Interviewer: The target is a bacterial glutaredoxin domain-containing protein: MTQSSETTVTIYTHPDCAYSSAAKMDYRHRGVSFVEIDVSKERDKIDDLLSLTGGERVTPVIVENGEATIGFKGGN

The starting binder is a nanobody: EVQLVESGGGVVQPGGSLRLSCAASGFSFSFYVMSWVRQAPGKGPEWVSSINPDGTQRLYADSVKGRFTISRDNSKNTLYLQMNSLRPEDTALYYCARDSSSSEYTSDDYSSQGTLVTVSS

A model of the two together, with the target as the first chain:
């Protein structure tokens, strides 16, 4: 039961993506808990990623408070 | 064992420049996203910049964009940060870090030392 707080952040990532890495570092260093979905390892989650991006295979996608944000610091 | 060793820090006046280096060993440097993180006195750590394995994606925190340039030389297992137009608020201990090939970071992913940058008149 790792998601008992009232706010859950999910970050869709790829290991070759510098923006994904930067997003994880930013949230970790700010002390904000998140669940990472590495789409290179959880390939069944790619359809979920495409739904969030409207068909683009891009990372990161940050889902916070039910809102999806594509990219981090203006890039993806 | 994984080692990340920074160098190039020092004392400079506002508007000055420094070039930081991070020498990596003990892992396949060219496979990893690499990052610079800094920690100012009395503050928590702050992500500064990241670069992907082949150098085609480079990104920066808003506070340093336009002034800092990240680069890497995979043949020398070395990460660089060129810092121009330095300001007093850039004063911090600078660390390099590698992104894990897994979803979790470990103590091996961060430098144990850092290199100190002091910007003061």
């Amino acid at each position: 039961m790792t998601q008992s707080s009232e706010t859950t952040v999910t970050i869709y990532t790829h290991p070759d993506c510098a923006y994904s890495s930067a997003a994880k570092m930013d949230y970790r260093h700010r002390g904000v808990s998140f669940v990472e979905i590495d789409v290179s390892k959880e390939r069944d989650k790619i359809d979920d990623l495409l739904s969030l991006t409207g068909g683009e295979r891009v990372t990161p996608v940050i889902v916070e408070n039910g809102e999806a944000t594509i990219g981090f610091k203006g890039g993806n | 064992e994984v080692q990340l060793v920074e160098s190039g820090g020092g004392v400079v006046q506002p508007g000055g420049s420094l070039r930081l280096s991070c020498a990596a060993s003990g892992f396949s440097f060219s496979f990893y996203v690499m990052s610079w993180v800094r920690q100012a006195p009395g503050k928590g750590p702050e992500w500064v910049s990241s670069i992907n394995p082949d150098g085609t994606q480079r990104l920066y925190a808003d506070s340093v964009k336009g002034r800092f340039t990240i680069s890497r030389d995979n043949s020398k297992n070395t990460l660089y940060l060129q810092m121009n137009s330095l300001r007093p608020e850039d004063t911090a201990l600078y660390y390099c870090a590698r992104d894990s090939s897994s979803s979790e970071y470990t103590s091996d992913d961060y430098s144990s030392q850092g290199t100190l940058v002091t910007v003061s008149s």

Which part of the target are we looking at?

Designer: A surface made of helical residues A18, Y19, S21, K24, M25 and R28, strand residues E36, I37 and D38, and loop residues P15, D16, C17, K41, E42 and N76. Every structure and outcome here is computed, and none rests on a binding measurement. Each mutant is compared with the reference, the best design so far. Initially that is the starting nanobody, which has no reliable placement on the target.

Interviewer: What do the binder edits R58M, S100A and S103Y do together?

Designer: The mutant scores below the reference. Neither has a dependable pose, so contacts cannot explain why.

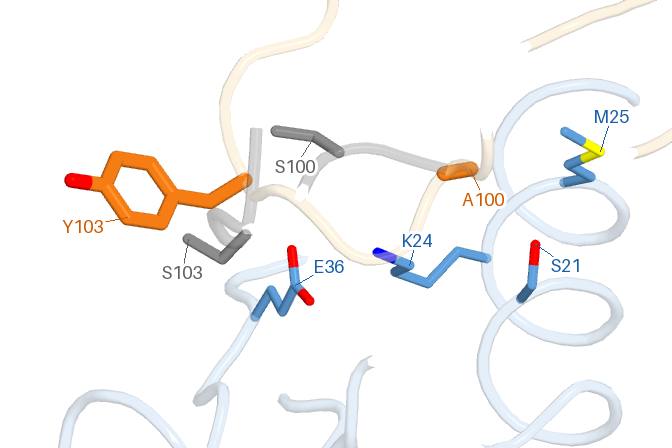
S100A and S103Y near target S21, K24, M25 and E36, with the old binder laid onto the new pose; old side chains are gray, new ones orange and target residues blue. Here and below, any dashes link polar atoms that lie close in one sampled model; the text goes by what most predictions agree on, which may be fewer bonds.

Interviewer: And N52R, R58S and D99T?

Designer: Predicted binding is weaker, again with no trustworthy interface to interpret.

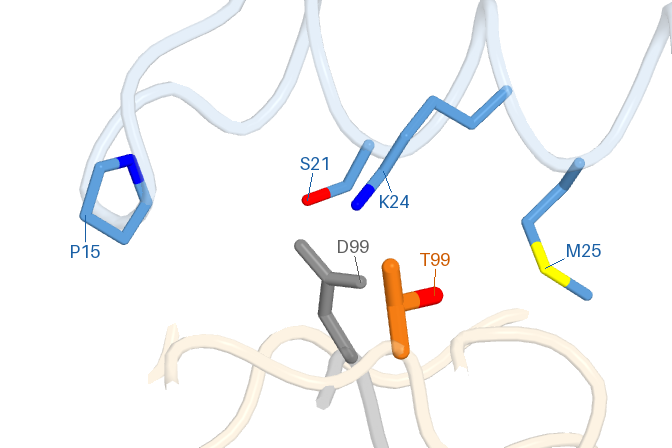
D99T with target P15, S21, K24 and M25.

Interviewer: What about L59W alone?

Designer: It is computed to be unfavorable. The placement remains uncertain, and the starting design stays the reference.

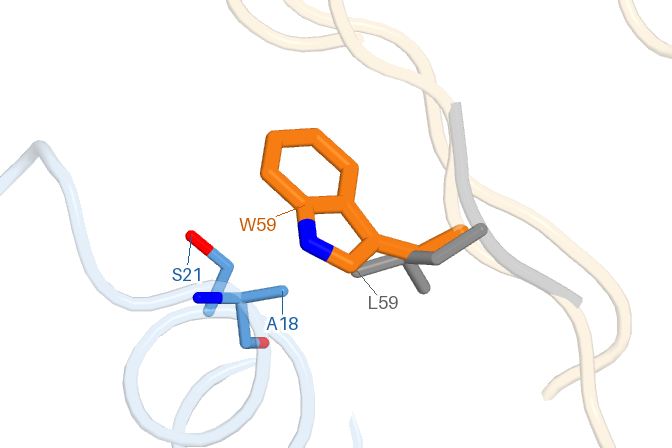
L59W near target A18 and S21, with the old binder laid onto the new pose.

Interviewer: How about S35Y, D54S and S100A?

Designer: This mutant is expected to be a stronger binder and becomes the reference. A defined pose appears. Binder Y35 rests against target M25, binder S54 makes hydrogen bonds to target D16, one through its backbone, and the backbone of binder A100 bonds to target K24 and R28. Tyrosine offers methionine a broad surface, and removing the aspartate may relieve repulsion from target D16, but no edit can take the credit alone.

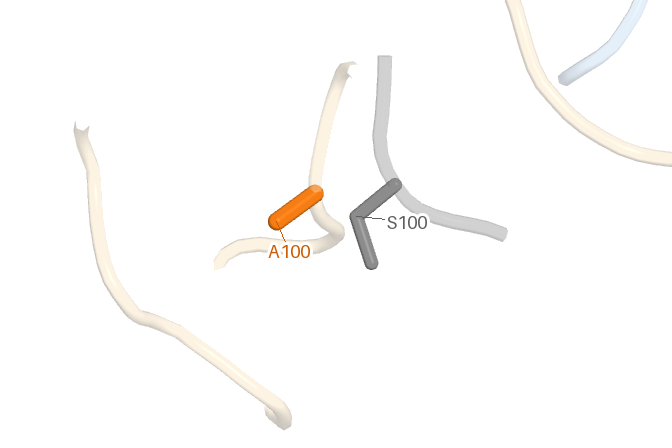
A close-up of S100A.

Interviewer: From there, what do P53K and S102L do?

Designer: Predicted binding is far weaker. In the reference, binder P53 nestles against target P15 and D16, while binder S102 hydrogen-bonds to target E36 through backbone and side chain. The mutant has no settled pose, perhaps because it loses the compact ring, the hydroxyl or both.

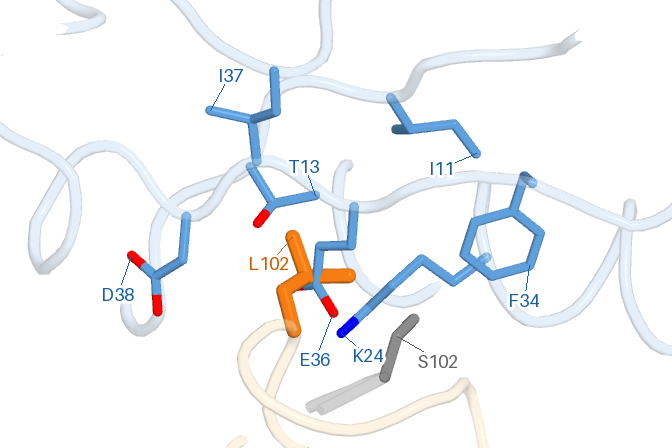
S102L laid onto the earlier design's pose, near target residues including K24, E36, I37 and D38.

Interviewer: And N52M with L59W?

Designer: The pair scores far below the reference and cannot be placed reliably. Binder N52 normally hydrogen-bonds to the backbone of target D16 and touches target D16 and A18, while binder L59 lies against target A18 and Y19. Methionine cannot donate that bond, and tryptophan may crowd the helix, though their effects are not separated here.

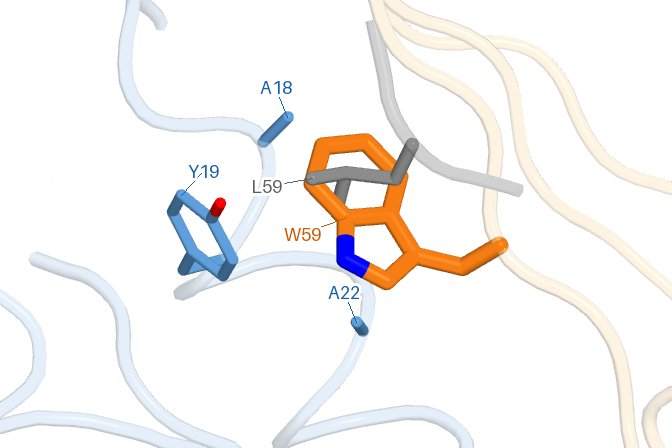
L59W with target A18, Y19 and A22.

Interviewer: What happens with N52I and D99K?

Designer: They are computed to be strongly unfavorable, and the pose becomes uncertain. Isoleucine lacks the amide that bonds to target D16. Binder D99 hydrogen-bonds to target S21 and forms salt bridges with target K24 and R28, so lysine would plausibly meet repulsion there. Either edit could be responsible.

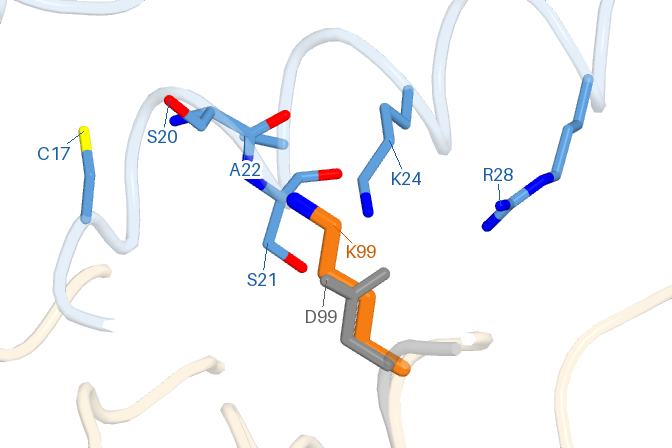
D99K laid onto the earlier design's pose, near target residues including S21, K24 and R28.

Interviewer: What about S103Y by itself?

Designer: Predicted binding is far stronger, and this becomes the reference. Binder S103 has no lasting contact. Tyrosine lies against target E36, D38, K41 and E42, and hydrogen-bonds to that E42 and to the backbone of target E36 and D38. A large ring with a polar tip seems to suit this charged patch, apparently outweighing the loss of the salt bridge between binder D99 and target R28.

The same edit appears in the first mutant, with other partners and in the starting background. A group's outcome can therefore hide a useful edit.

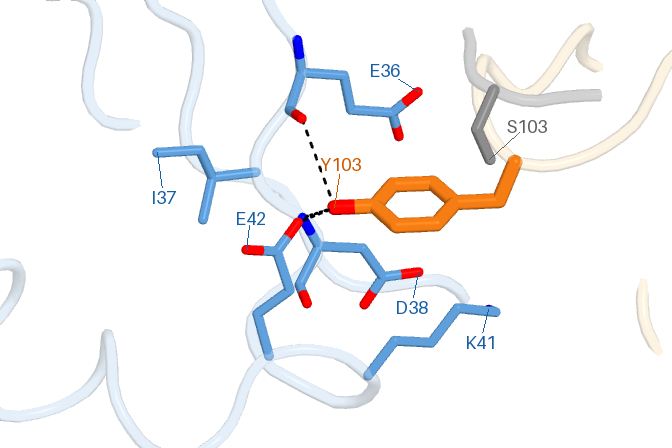
S103Y with target E36, I37, D38, K41 and E42.

Interviewer: How do Y35S, S54N and A100G fare?

Designer: The mutant is expected to be a much weaker binder, with no dependable pose. It removes the ring against target M25 and replaces the serine bonded to target D16. Glycine retains the backbone atoms that bond to target K24 and R28, but may loosen the loop. The three effects cannot be told apart.

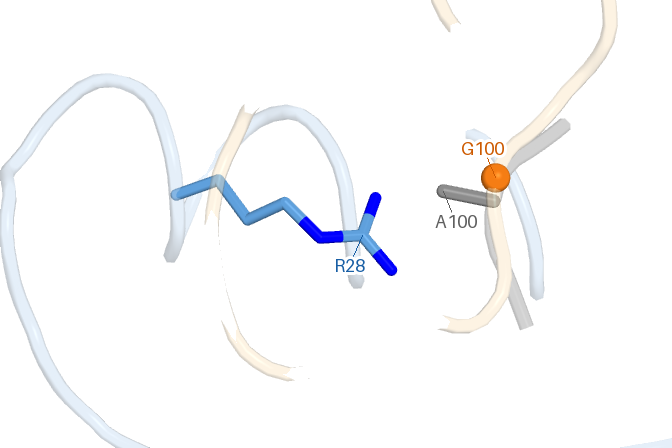
A100G laid onto the earlier design's pose, beside target R28.

Interviewer: And N52A?

Designer: It scores far below the reference and loses the defined placement. Alanine cannot make the side-chain hydrogen bond to the backbone of target D16, and offers less surface to target D16 and A18. As a single edit, it suggests that the asparagine itself matters.

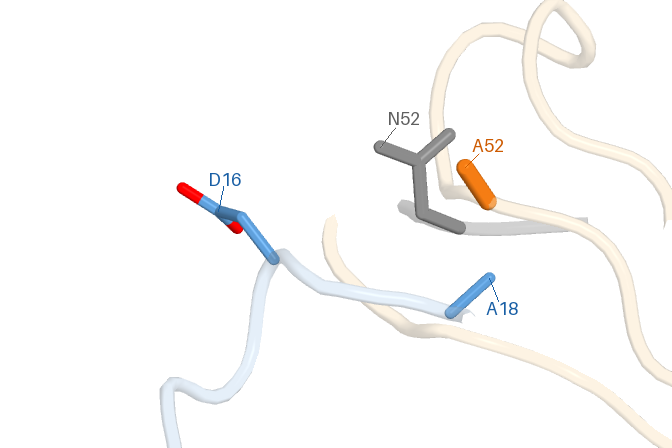
N52A with target D16 and A18.

Interviewer: What does S50N do?

Designer: Predicted binding is weaker. Binder S50 only grazes target M25. Asparagine adds a hydrogen bond to the backbone of target A18, and binder Y35 now touches target S21 and bonds to its backbone. However, binder V33 loses its packing against target A18, as does binder D99 against target S21. The new bonds seem not to repay the disturbed fit.

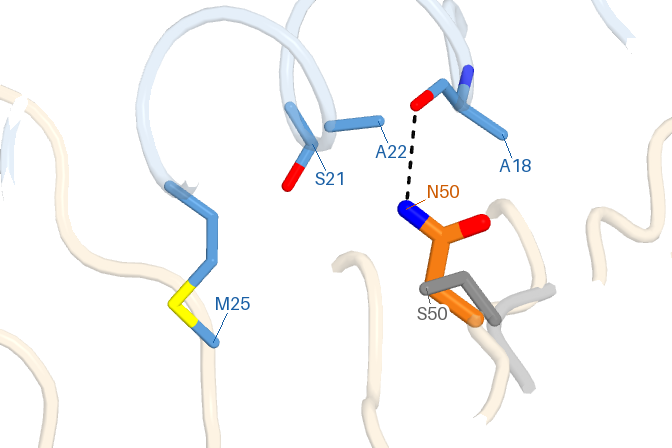
S50N with target A18, S21, A22 and M25.

Interviewer: How about Y35M?

Designer: That is computed to be highly unfavorable, leaving no reliable pose. Methionine is hydrophobic, yet it does not substitute for tyrosine against target M25. Designs with serine here also lack a clear pose, so the ring's size and shape may be what counts.

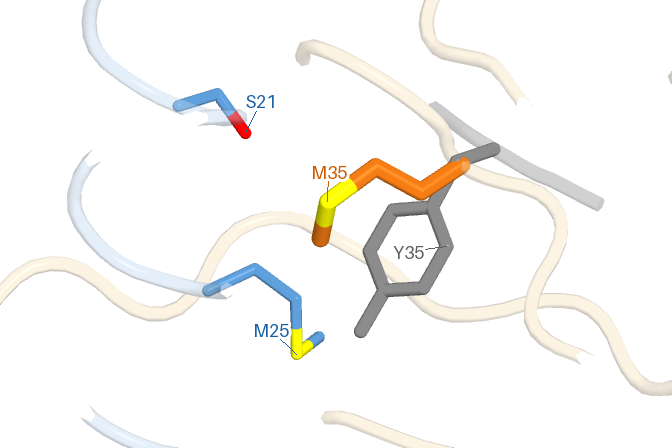
Y35M with target S21 and M25.

Interviewer: And N52D?

Designer: The mutant is expected to be a far weaker binder, and its placement is uncertain. Aspartate has nearly the shape of asparagine, but cannot donate a hydrogen bond to the backbone of target D16 and brings a like charge beside it. Loss of that donor would also fit the mutants carrying alanine, methionine and isoleucine. Arginine can donate but is much longer, and its mutant has no pose to judge.

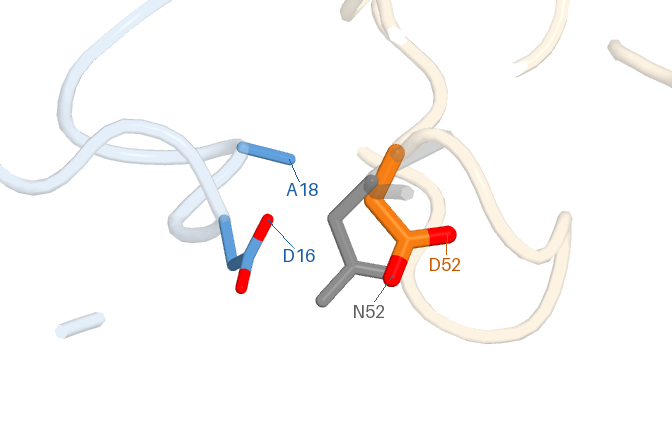
N52D with target D16 and A18.

Interviewer: What about V33F?

Designer: It scores far below the reference, without a settled pose. Binder V33 fits against target A18 and S21, and phenylalanine is probably too large for that space beside the helix.

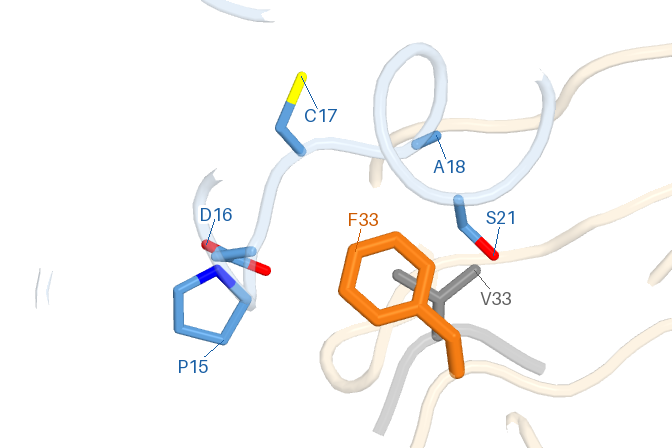
V33F with target P15, D16, C17, A18 and S21.

Interviewer: What comes of F31L with Q57M?

Designer: Predicted binding is much weaker, and the pose is unreliable. Binder F31 only brushes target P15. Binder Q57 hydrogen-bonds to the backbone of target A18 and N76 and lies against target A18 and Y19. Losing its amide is a plausible cause, though F31L may contribute.

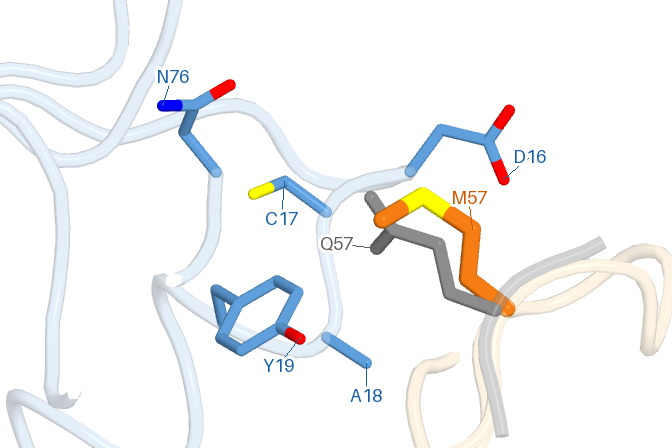
Q57M with target D16, C17, A18, Y19 and N76.

Interviewer: And Y103P?

Designer: It is computed to be very unfavorable, with no clear placement. Proline lacks the reach and hydroxyl that tyrosine brings to target E36, D38, K41 and E42, and it constrains the backbone. Like serine, it is probably too small to span that patch.

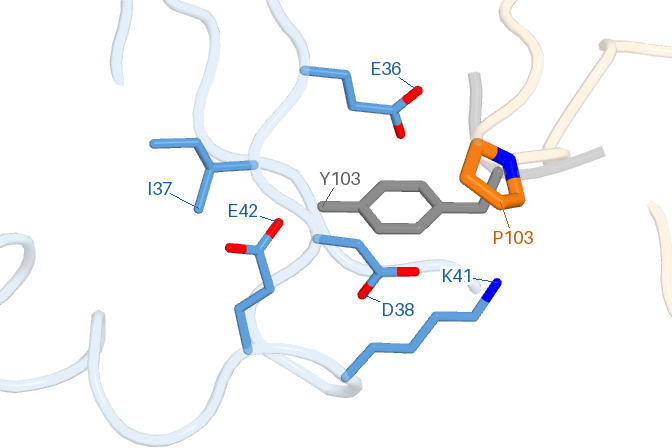
Y103P with target E36, I37, D38, K41 and E42.

Interviewer: What do G55S and Y105P do?

Designer: The mutant scores above the reference and replaces it. Neither position holds a steady contact with the target, before or after. Binder N52 gains another hydrogen bond to target D16 and stops packing against target A18. Both edits may make their loops less flexible, but the contacts do not settle the cause or show which edit helps.

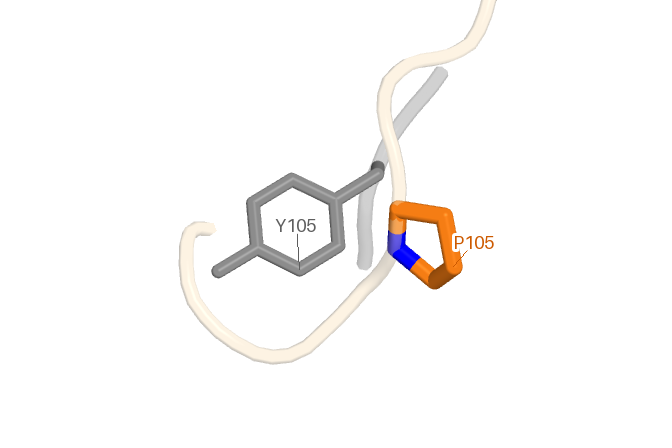
A close-up of Y105P.

Interviewer: Which design is best overall?

Designer: The one carrying S35Y, D54S, G55S, S100A, S103Y and Y105P. Its predicted binding is far stronger than the starting design's, and its interface is modelled with confidence. Its sequence is: EVQLVESGGGVVQPGGSLRLSCAASGFSFSFYVMYWVRQAPGKGPEWVSSINPSSTQRLYADSVKGRFTISRDNSKNTLYLQMNSLRPEDTALYYCARDASSYEPTSDDYSSQGTLVTVSS

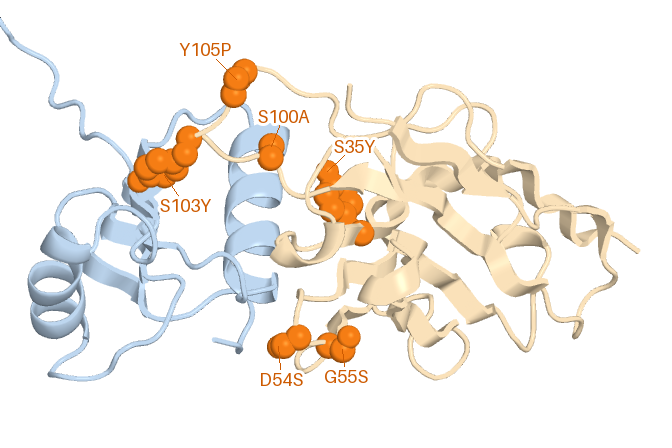
The whole final complex, with the target pale blue, the binder pale orange and side chains that differ from the start as orange spheres.

Interviewer: So what does this target want from a binder?

Designer: At the target's P15 and D16 loop, the predictions favor compact, neutral binder residues: an amide donor at N52, a ring at P53 and a hydroxyl at S54. Along the target's A18, Y19 and S21, they favor modest hydrophobic side chains at binder V33 and L59, with the amide of binder Q57 reaching the target backbone. Target M25 is met by aromatic binder Y35 and W47, although no mutant tests the latter.

The target's basic K24 and R28 are served by the backbone of binder A100, with acidic binder D99 pairing with the lysine. Binder S102 offers a hydroxyl to target E36, and binder Y103, the clearest single gain, spans the patch from there to target E42.

The predictions argue against bulk at binder position 33, asparagine at 50, losing the amide at 52 and giving up either tyrosine at 35 or 103. Positive charge at binder position 99 and methionine at 57 also look unfavorable, though only from combined edits, and tryptophan at 59 helps in neither mutant that carries it.